# Editing an antibody Fv against bacterial small ribosomal subunit protein bS20

Target, whose residues appear without a chain label: MANTFSALKRARQAKTRTMFNQRRKSRLRHAIRKLRRLLESKDIEGAKALLPQTFSIIDRAAKWGIIKKNTAARYKSRLTHRLNALSSKAA

Starting design, with heavy (HC) and light (LC) chains each numbered sequentially: VH: QVQLVQSGAEVKKPGASVKVSCKASGYTFTDYEMHWVRQAPGQRLEWMGDIFPEKGLTGYNQKFKGRVTITRDTSASTAYMELSSLRSEDTAVYYCARFEGGAFDSWGQGTLVTVSS VL: DIVMTQSPLSLPVTPGEPASISCRSRQSLVDDDDENDLAWYLQKPGQSPQLLIYKASNRASGVPDRFSGSGSGTDFTLKISRVEAEDVGVYYCFQSEDDPFTFGGGTKLEIK

The two are predicted to dock like this:
């Protein structure tokens, strides 16, 4: 018969880890939405200023395994391309 | 304990403006988007717009065509929604809601705004 | 705007029986992180909406396990395994994949 105390401990630990990962993913989503909002409003100066912080959040999410490395690269590539396109048109 | 407390009910005439407040507590106000959603009687919920409270960056549902203005006071942990040029069809309950993880996980109690001639 | 269509509009249910609510989006709700940006809310009579399910299938804190969400892309389902009297109200699906955020038309669950 399985040890019910060990099973309860494992379930509690898994729930706690899930909560931390969900909050980290929410921070990531919030950061990307903020930068996308600046890009949609064509705020080149604001977007440039926020880009390093946003990329740091994306890179940490990939390091923690919250997202895959390919997903992180895709986020950064798409955000950079949009910013470069806006900067070229403004020039 | 996350809590969103809204200002009280309002009765307005067509053409007037209304400003609804939403005071947040139990979390770091500047870390989360605040959104505004309304519900006319018997109708579905309708997203109005949002604010990123740290810098005051906003976004709006185009349906309101510049009639809505969302602001905040970070020292008071309070968001505001102002709707101008009111029409009778703006009669609705107006909610503030915190956005977390792709959903609204906390809602204010709602503010009834009645627009009548 | 992503149109969200719910069915049925009205759902009378006998207590203890299951219920199923469908939500269909005109566009895929899969985001760049391969998650479905679909949530379910319950609005009980006279109350603010409350979150039941986020990201299509995750129960919000404090939501009983008789509620479950499933689906992907454009087709989503909320199931209640055994309906209880406190489950009455209007159920809304909601998408946060693209601005403007949009809600379904609602499904009114009633005890018959």
């Amino acid at each position: 018969m399985a040890n019910t105390f060990s099973a309860l401990k494992r379930a509690r630990q898994a729930k706690t880890r899930t909560m931390f990962n969900q909050r980290r993913k929410s921070r990531l989503r919030h950061a990307i939405r903020k930068l996308r909002r600046l890009l949609e409003s064509k705020d080149i100066e604001g977007a440039k200023a926020l880009l390093p912080q946003t990329f740091s959040i994306i890179d940490r999410a990939a390091k923690w395994g919250i997202i895959k490395k390919n997903t992180a690269a895709r986020y950064k590539s798409r955000l950079t391309h949009r910013l470069n396109a806006l900067s070229s048109k403004a020039a | 304990q996350v809590q969103l407390v809204q200002s009280g009910a309002e009765v307005k005439k067509p053409g007037a403006s209304v400003k609804v407040s939403c005071k947040a507590s139990g979390y770091t106000f500047t870390d989360y988007e605040m959104h505004w959603v309304r519900q006319a009687p018997g109708q579905r919920l309708e997203w109005m717009g949002d604010i990123f409270p740290e810098k005051g960056l906003t976004g709006y549902n185009q349906k309101f065509k510049g009639r809505v203005t969302i602001t905040r006071d970070t020292s008071a942990s309070t968001a505001y929604m102002e709707l101008s040029s009111l029409r009778s069809e703006d009669t609705a309950v107006y909610y503030c809601a915190r956005f977390e993880g792709g959903a609204f996980d906390s809602w204010g109690q709602g503010t009834l705004v009645t627009v009548s001639s | 705007d992503i149109v969200m269509t719910q069915s049925p509009l009205s759902l009378p249910v006998t207590p203890g029986e299951p219920a199923s609510i469908s939500c269909r989006s005109r566009q895929s709700l899969v985001d760049d992180d391969d998650e479905n940006d679909l949530a379910w809310y319950l609005q009980k009579p006279g109350q603010s909406p409350q979150l039941l399910i986020y990201k299509a299938s995750n129960r919000a804190s404090g939501v009983p396990d008789r509620f479950s969400g499933s689906g992907s892309g454009t087709d989503f389902t909320l199931k209640i395994s055994r309906v209880e009297a406190e489950d009455v109200g209007v159920y809304y699906c909601f998408q946060s994949e693209d601005d403007p955020f949009t809600f379904g038309g609602g499904t009114k669950l009633e005890i018959k």

Nothing here is measured in a lab: every structure and every effect comes from a model's prediction.

## HC D31->A and D50->V

HC D31 grazes H30, while HC D50 forms salt bridges with R33 and R37. What happens when both acids become nonpolar?

The mutant is far less likely to bind, by the model, which cannot place it reliably. Leaving the arginines without their acidic partner is the likelier cause. The starting sequence remains the working design.

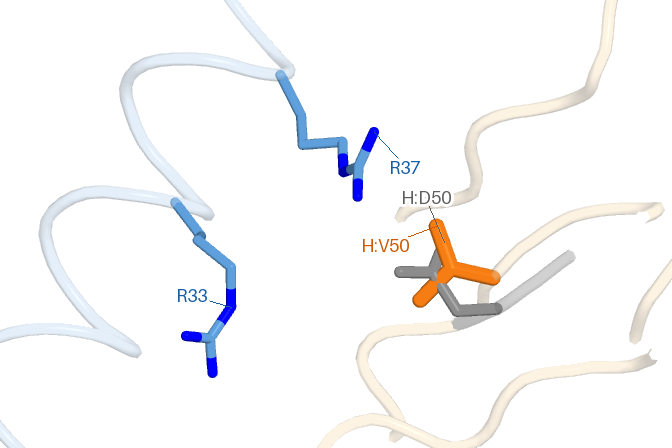
HC D50->V near R33 and R37, with the old side chain gray, the new one orange and target residues blue. Only one of the repeated predictions is pictured each time, with dashes for its possible hydrogen bonds; only those that persist from model to model count as bonds in the text.

## HC D50->E, HC E100->Y and LC S61->D

HC D50 pairs with R33 and R37, HC E100 hydrogen-bonds to S26, and LC S61 has no lasting contact. How do these edits fare?

They are predicted to boost binding, and all join the working design. HC E50 keeps its salt bridges, HC Y100 lies against R23 and S26, and LC D61 makes no regular contact. The ring's broader surface may help, though no edit is tested alone.

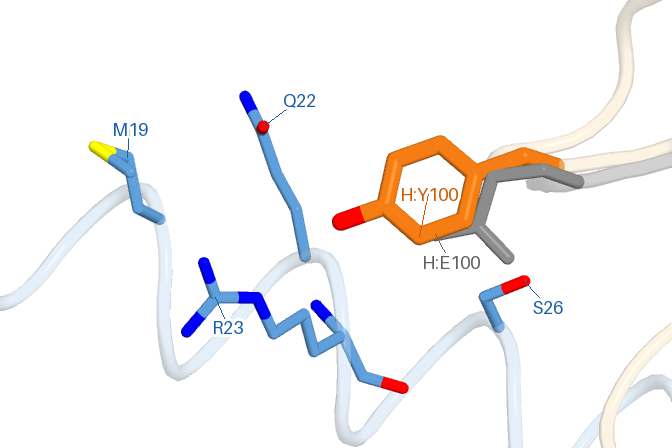
HC E100->Y with M19, Q22, R23 and S26.

## HC Y32->A, HC Y100->K and LC E35->D

HC Y32 brushes S26 and H30, HC Y100 rests on R23 and S26, and LC E35 pairs with K25. What follows from replacing them?

The change is computed to be strongly unfavorable and is dropped. LC D35 reaches K25 and R29, but HC A32 only skims H30 and HC K100 only skims S26. Trading a ring for a positive charge near R23 probably contributes.

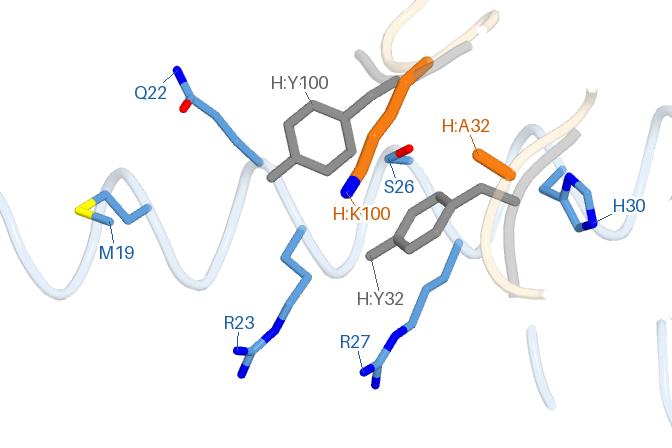
HC Y100->K and Y32->A near R23, S26 and H30.

## HC F52->L, LC D31->L and LC Y54->F

HC F52 spans H30, R33, K34 and R37. LC D31 grazes R29, and LC Y54 touches and hydrogen-bonds to Q22. How does this trio compare?

Binding is predicted to diminish sharply, so the working design stands. HC L52 misses R37, LC L31 drifts out of contact, and LC F54 lacks the hydroxyl that bonds to Q22. Any of these losses could matter.

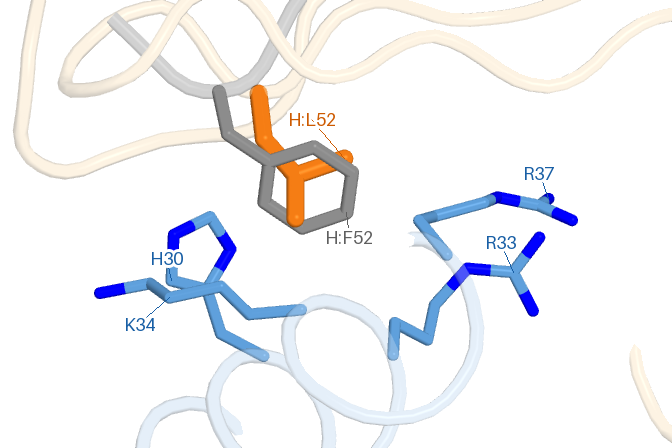
HC F52->L with H30, R33, K34 and R37.

## HC Y32->Q and F99->Y

HC Y32 lightly touches S26 and H30, and HC F99 leans on R29. What do more polar side chains do here?

The pair is predicted to be beneficial and is carried forward. HC Q32 and HC Y99 touch the same residues as their predecessors, so the contacts do not explain the gain.

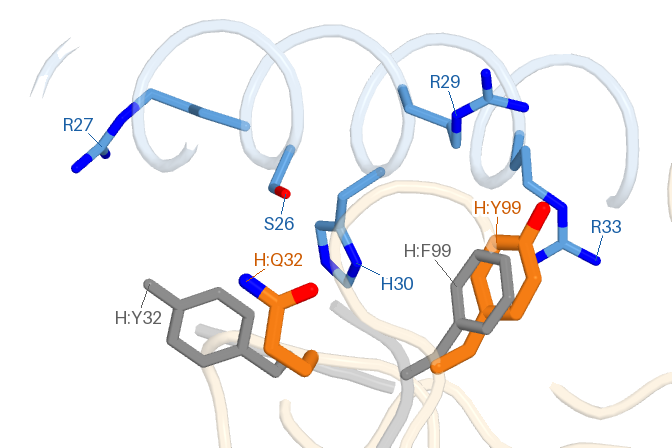
HC F99->Y and Y32->Q near S26, R29 and H30.

## HC G59->R and LC D32->I

HC G59 just reaches R37. LC D32 forms salt bridges with R36 and R78, bonds to R74 through backbone, and lies against Y75 and R78. What is the effect of these larger residues?

The model makes binding much less likely, and neither edit is kept. HC R59 pairs with E40 but presses its positive charge against R37, while LC I32 retains only Y75. Repulsion or poorly fitting bulk may be responsible.

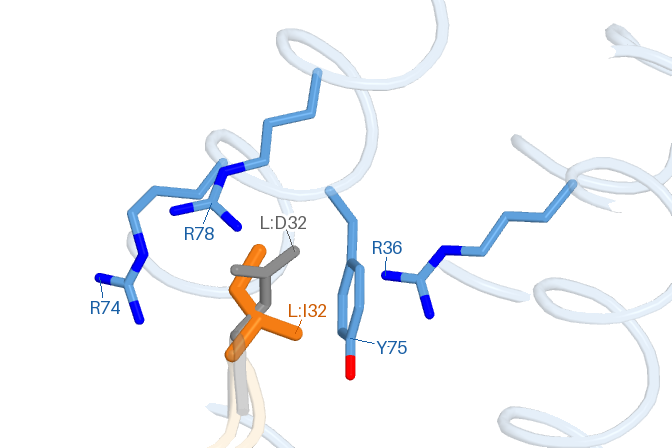
LC D32->I with R36, R74, Y75 and R78.

## HC G59->D and LC D33->M

With HC G59 grazing R37 and LC D33 resting on T71, how do an acid and a methionine perform?

They are computed to be highly unfavorable and are discarded. HC D59 pairs with R37 but sits near the like-charged E40. LC M33 shifts to K25, L28 and R29, and LC D32 loses its bonds to R74 and R78. The new side chains may displace their neighbors.

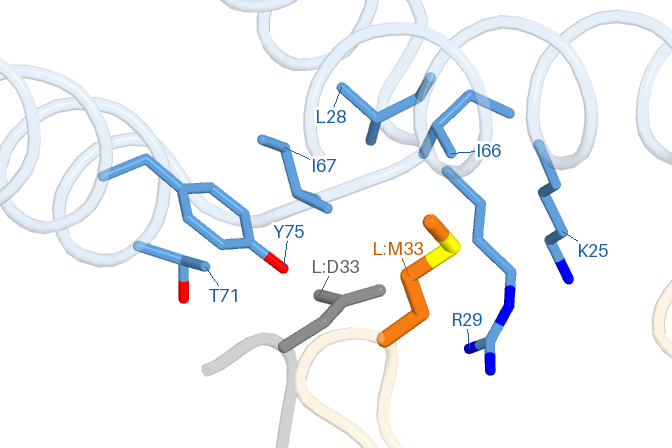
LC D33->M near K25, L28, R29 and T71.

## HC G101->D and LC D37->L

HC G101 makes a backbone hydrogen bond to S26, and LC D37 a salt bridge with R29. What comes of adding one acid and removing another?

This mutant is more likely to bind, by the model, and becomes the working design. HC D101 keeps the S26 bond and also touches and hydrogen-bonds to Q22. LC L37 lies against R29, which now pairs with LC E35. The edits together seem to add contact while keeping R29's charge balanced.

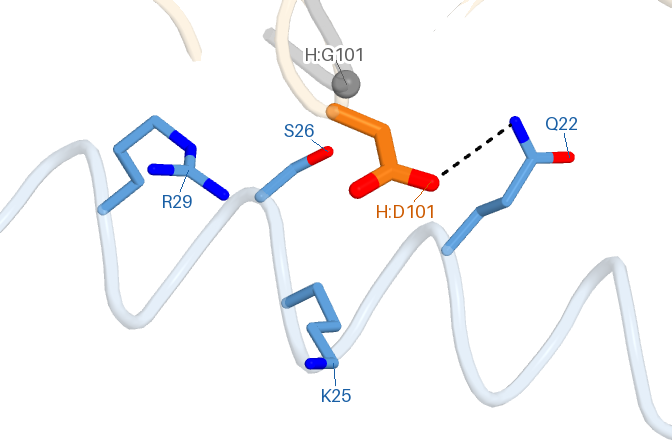
HC G101->D with Q22, K25, S26 and R29.

## HC E33->Y, HC Y99->W and LC F101->Y

HC E33 hydrogen-bonds to H30 and pairs with R33, HC Y99 leans on R29, and LC F101 brushes R33. How does the site respond to bigger, aromatic replacements?

The edits are predicted to be severely deleterious and are set aside. No dependable complex emerges, perhaps because R33 loses an acid while its surroundings become crowded.

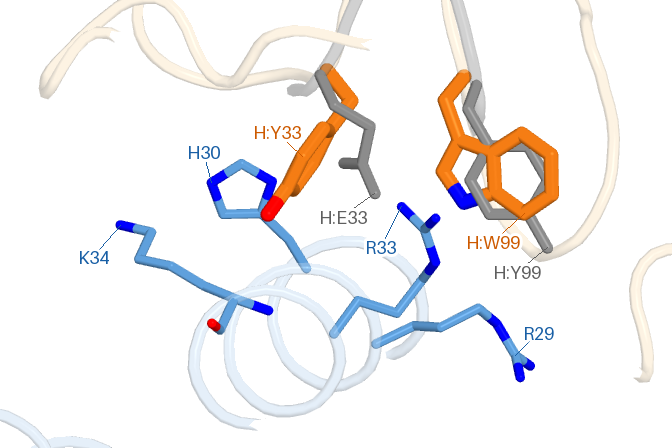
HC E33->Y and Y99->W near R29, H30 and R33, laid onto the earlier design's pose.

## LC D32->G and D34->N

LC D32 engages R36, R74, Y75 and R78, whereas LC D34 only skims R74. What if both charges go?

The result is predicted to be neutral, leaving the working design unchanged. LC G32 grazes T71, R74 and Y75, LC N34 makes no lasting contact, and LC D33 gains a backbone bond to Y75. The salt bridges of LC D32 thus look dispensable, suggesting that lost charge alone does not explain the earlier isoleucine mutant.

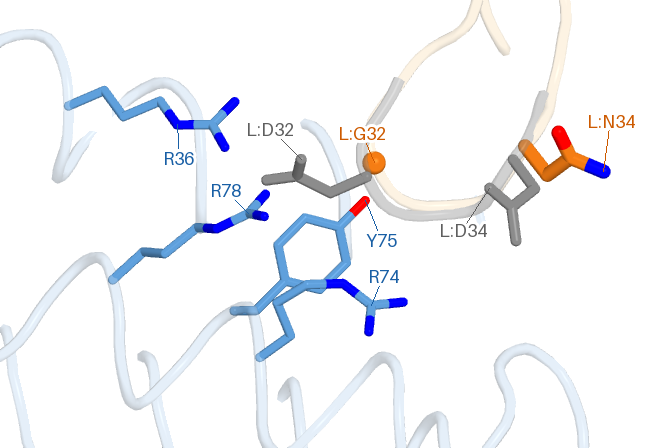
LC D32->G and D34->N with R36, R74, Y75 and R78.

## HC H35->Q, HC E54->Y and LC D33->I

HC H35 brushes R33, and HC E54 pairs with K34. LC D33 pairs with K25 and touches I67 and T71. Where do these edits lead?

Predicted binding diminishes greatly, and they are rejected. HC Q35 and HC Y54 lose touch with the target, while LC I33 meets I67, T71 and Y75. Its added nonpolar contact apparently cannot offset the losses, which include the K34 salt bridge.

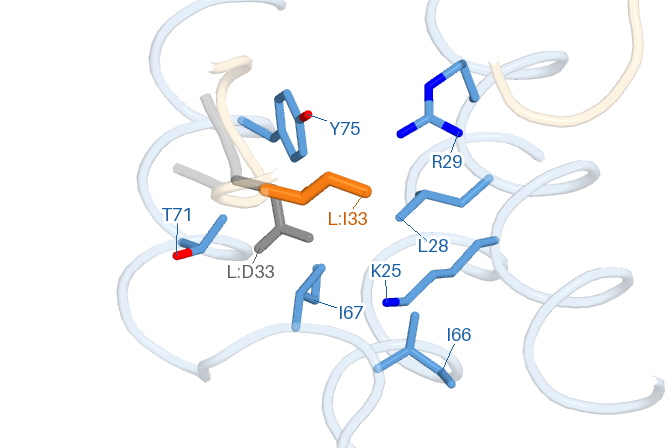
LC D33->I near K25, I67, T71 and Y75.

## HC D31->I and LC E35->D

HC D31 now forms a salt bridge with R27, and LC E35 with K25 and R29. Does replacing them matter?

Computed binding is about the same, so the edits are not adopted. HC I31 lies against R27 and bonds to H30 through backbone, while LC D35 keeps the salt bridges. This tolerance points to the accompanying edits as the trouble in the earlier HC D31->A and LC E35->D mutants.

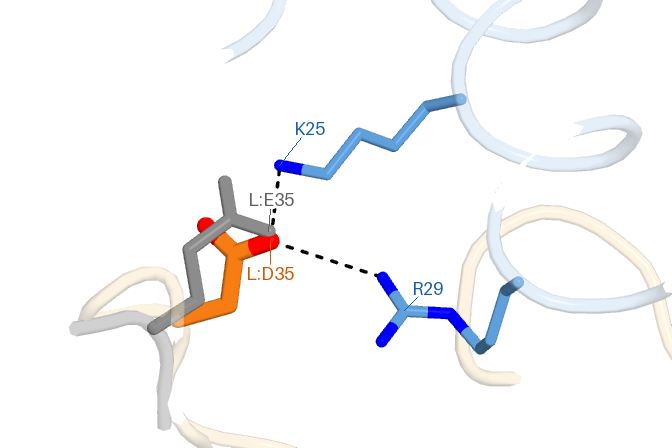
LC E35->D with K25 and R29.

## HC G59->R and D101->K

HC G59 grazes R37, and HC D101 hydrogen-bonds to Q22 and S26. What does positive charge do at both sites?

It is computed to be very unfavorable, and the working design stays. The model finds no convincing arrangement, plausibly because this face, rich in lysine and arginine, repels the new charges.

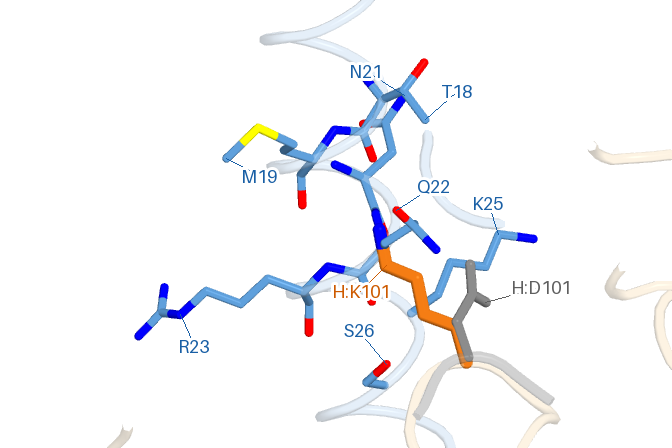
HC D101->K near Q22, R23, K25 and S26, laid onto the earlier design's pose.

## HC D101->T and LC D99->K

HC D101 bonds to Q22 and S26, while LC D99 pairs with R37 but lies near E40. How does exchanging these acids turn out?

The mutant is much less likely to bind, by the model, and is abandoned. HC T101 touches Q22 without the hydrogen bonds, and LC K99 puts positive charge beside R37. HC E50 also loses its salt bridge to R33. These losses probably outweigh any relief near E40.

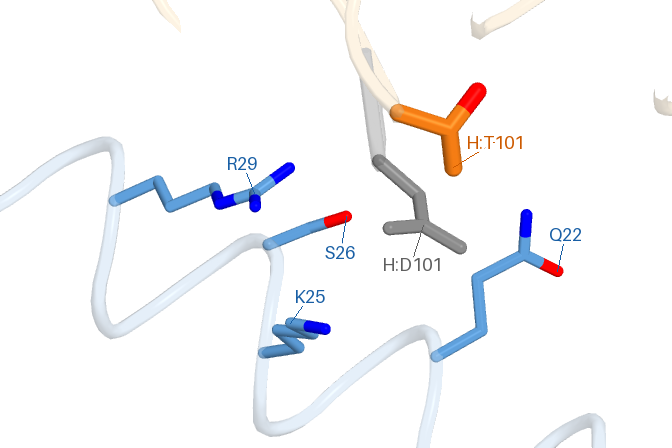
HC D101->T with Q22, K25, S26 and R29.

## HC Y99->E and LC F101->Q

HC Y99 rests on R29, and LC F101 skims R33. What happens without these rings?

The swap is predicted to be deleterious and is not kept. HC E99 gains salt bridges with R29 and R33, and LC Q101 still skims R33. However, HC Y100 loses R23 and HC D101 its hydrogen bond to Q22, hinting that the rings help position that HC loop.

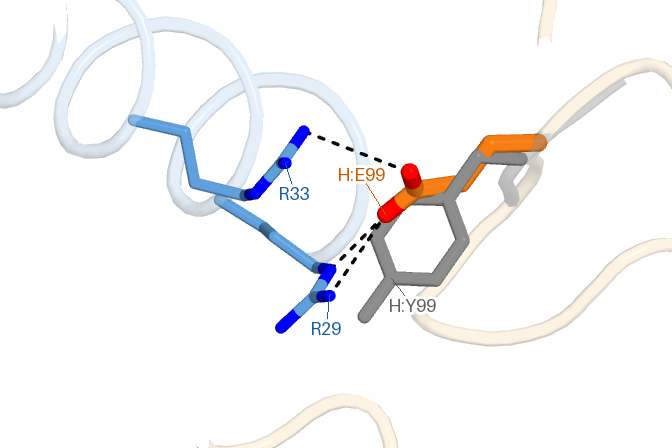
HC Y99->E with R29 and R33.

## LC D33->N, D34->E and L37->I

LC D33 contacts K25, I67 and T71, LC D34 grazes R74, and LC L37 leans on R29. What do these similar replacements change?

They are computed to be neutral and are not retained. LC N33 keeps I67 and T71 without the K25 salt bridge, LC E34 brushes K68, and LC I37 still meets R29. Shape may matter more than charge at LC 33.

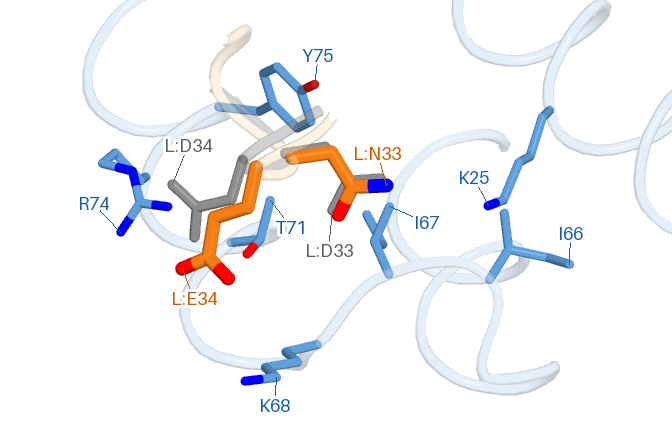
LC D33->N and D34->E near K25, I67, K68, T71 and R74.

## The final design

The best design carries HC Y32->Q, D50->E, F99->Y, E100->Y and G101->D, plus LC D37->L and S61->D, the last now pairing with K15. It is far more likely to bind than the start, by the model, and its predicted interface is confident.

Final sequence: VH: QVQLVQSGAEVKKPGASVKVSCKASGYTFTDQEMHWVRQAPGQRLEWMGEIFPEKGLTGYNQKFKGRVTITRDTSASTAYMELSSLRSEDTAVYYCARYYDGAFDSWGQGTLVTVSS VL: DIVMTQSPLSLPVTPGEPASISCRSRQSLVDDDDENLLAWYLQKPGQSPQLLIYKASNRADGVPDRFSGSGSGTDFTLKISRVEAEDVGVYYCFQSEDDPFTFGGGTKLEIK

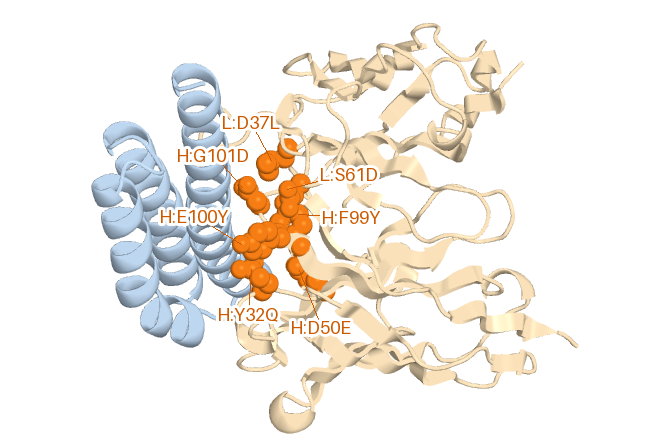
The final complex, with the target pale blue, the binder pale orange and side chains that differ from the start as orange spheres.

## What does this target want from a binder?

The predictions favor acids facing its basic helical surface: HC E33 and E50 at R33, HC E50 and LC D99 at R37, HC E54 at K34, and LC E35 or D35 at K25 and R29. HC D101 suits Q22 and S26 through hydrogen bonds.

They also favor rings among those acids: HC F52 across H30 to R37, HC Y99 on R29, HC Y100 along Q22, R23 and S26, and LC Y54 at Q22. LC 37 accepts leucine or isoleucine against R29. Extra salt bridges are not always rewarded, and the charges at HC 31 and LC 32 to 34 appear individually negotiable.

The predictions disfavor added lysine or arginine, either charge at HC G59, bulky nonpolar residues at LC 32 or 33, and larger aromatics crowding R29 and R33. Because every mutant combines edits, these preferences for single positions remain inferences.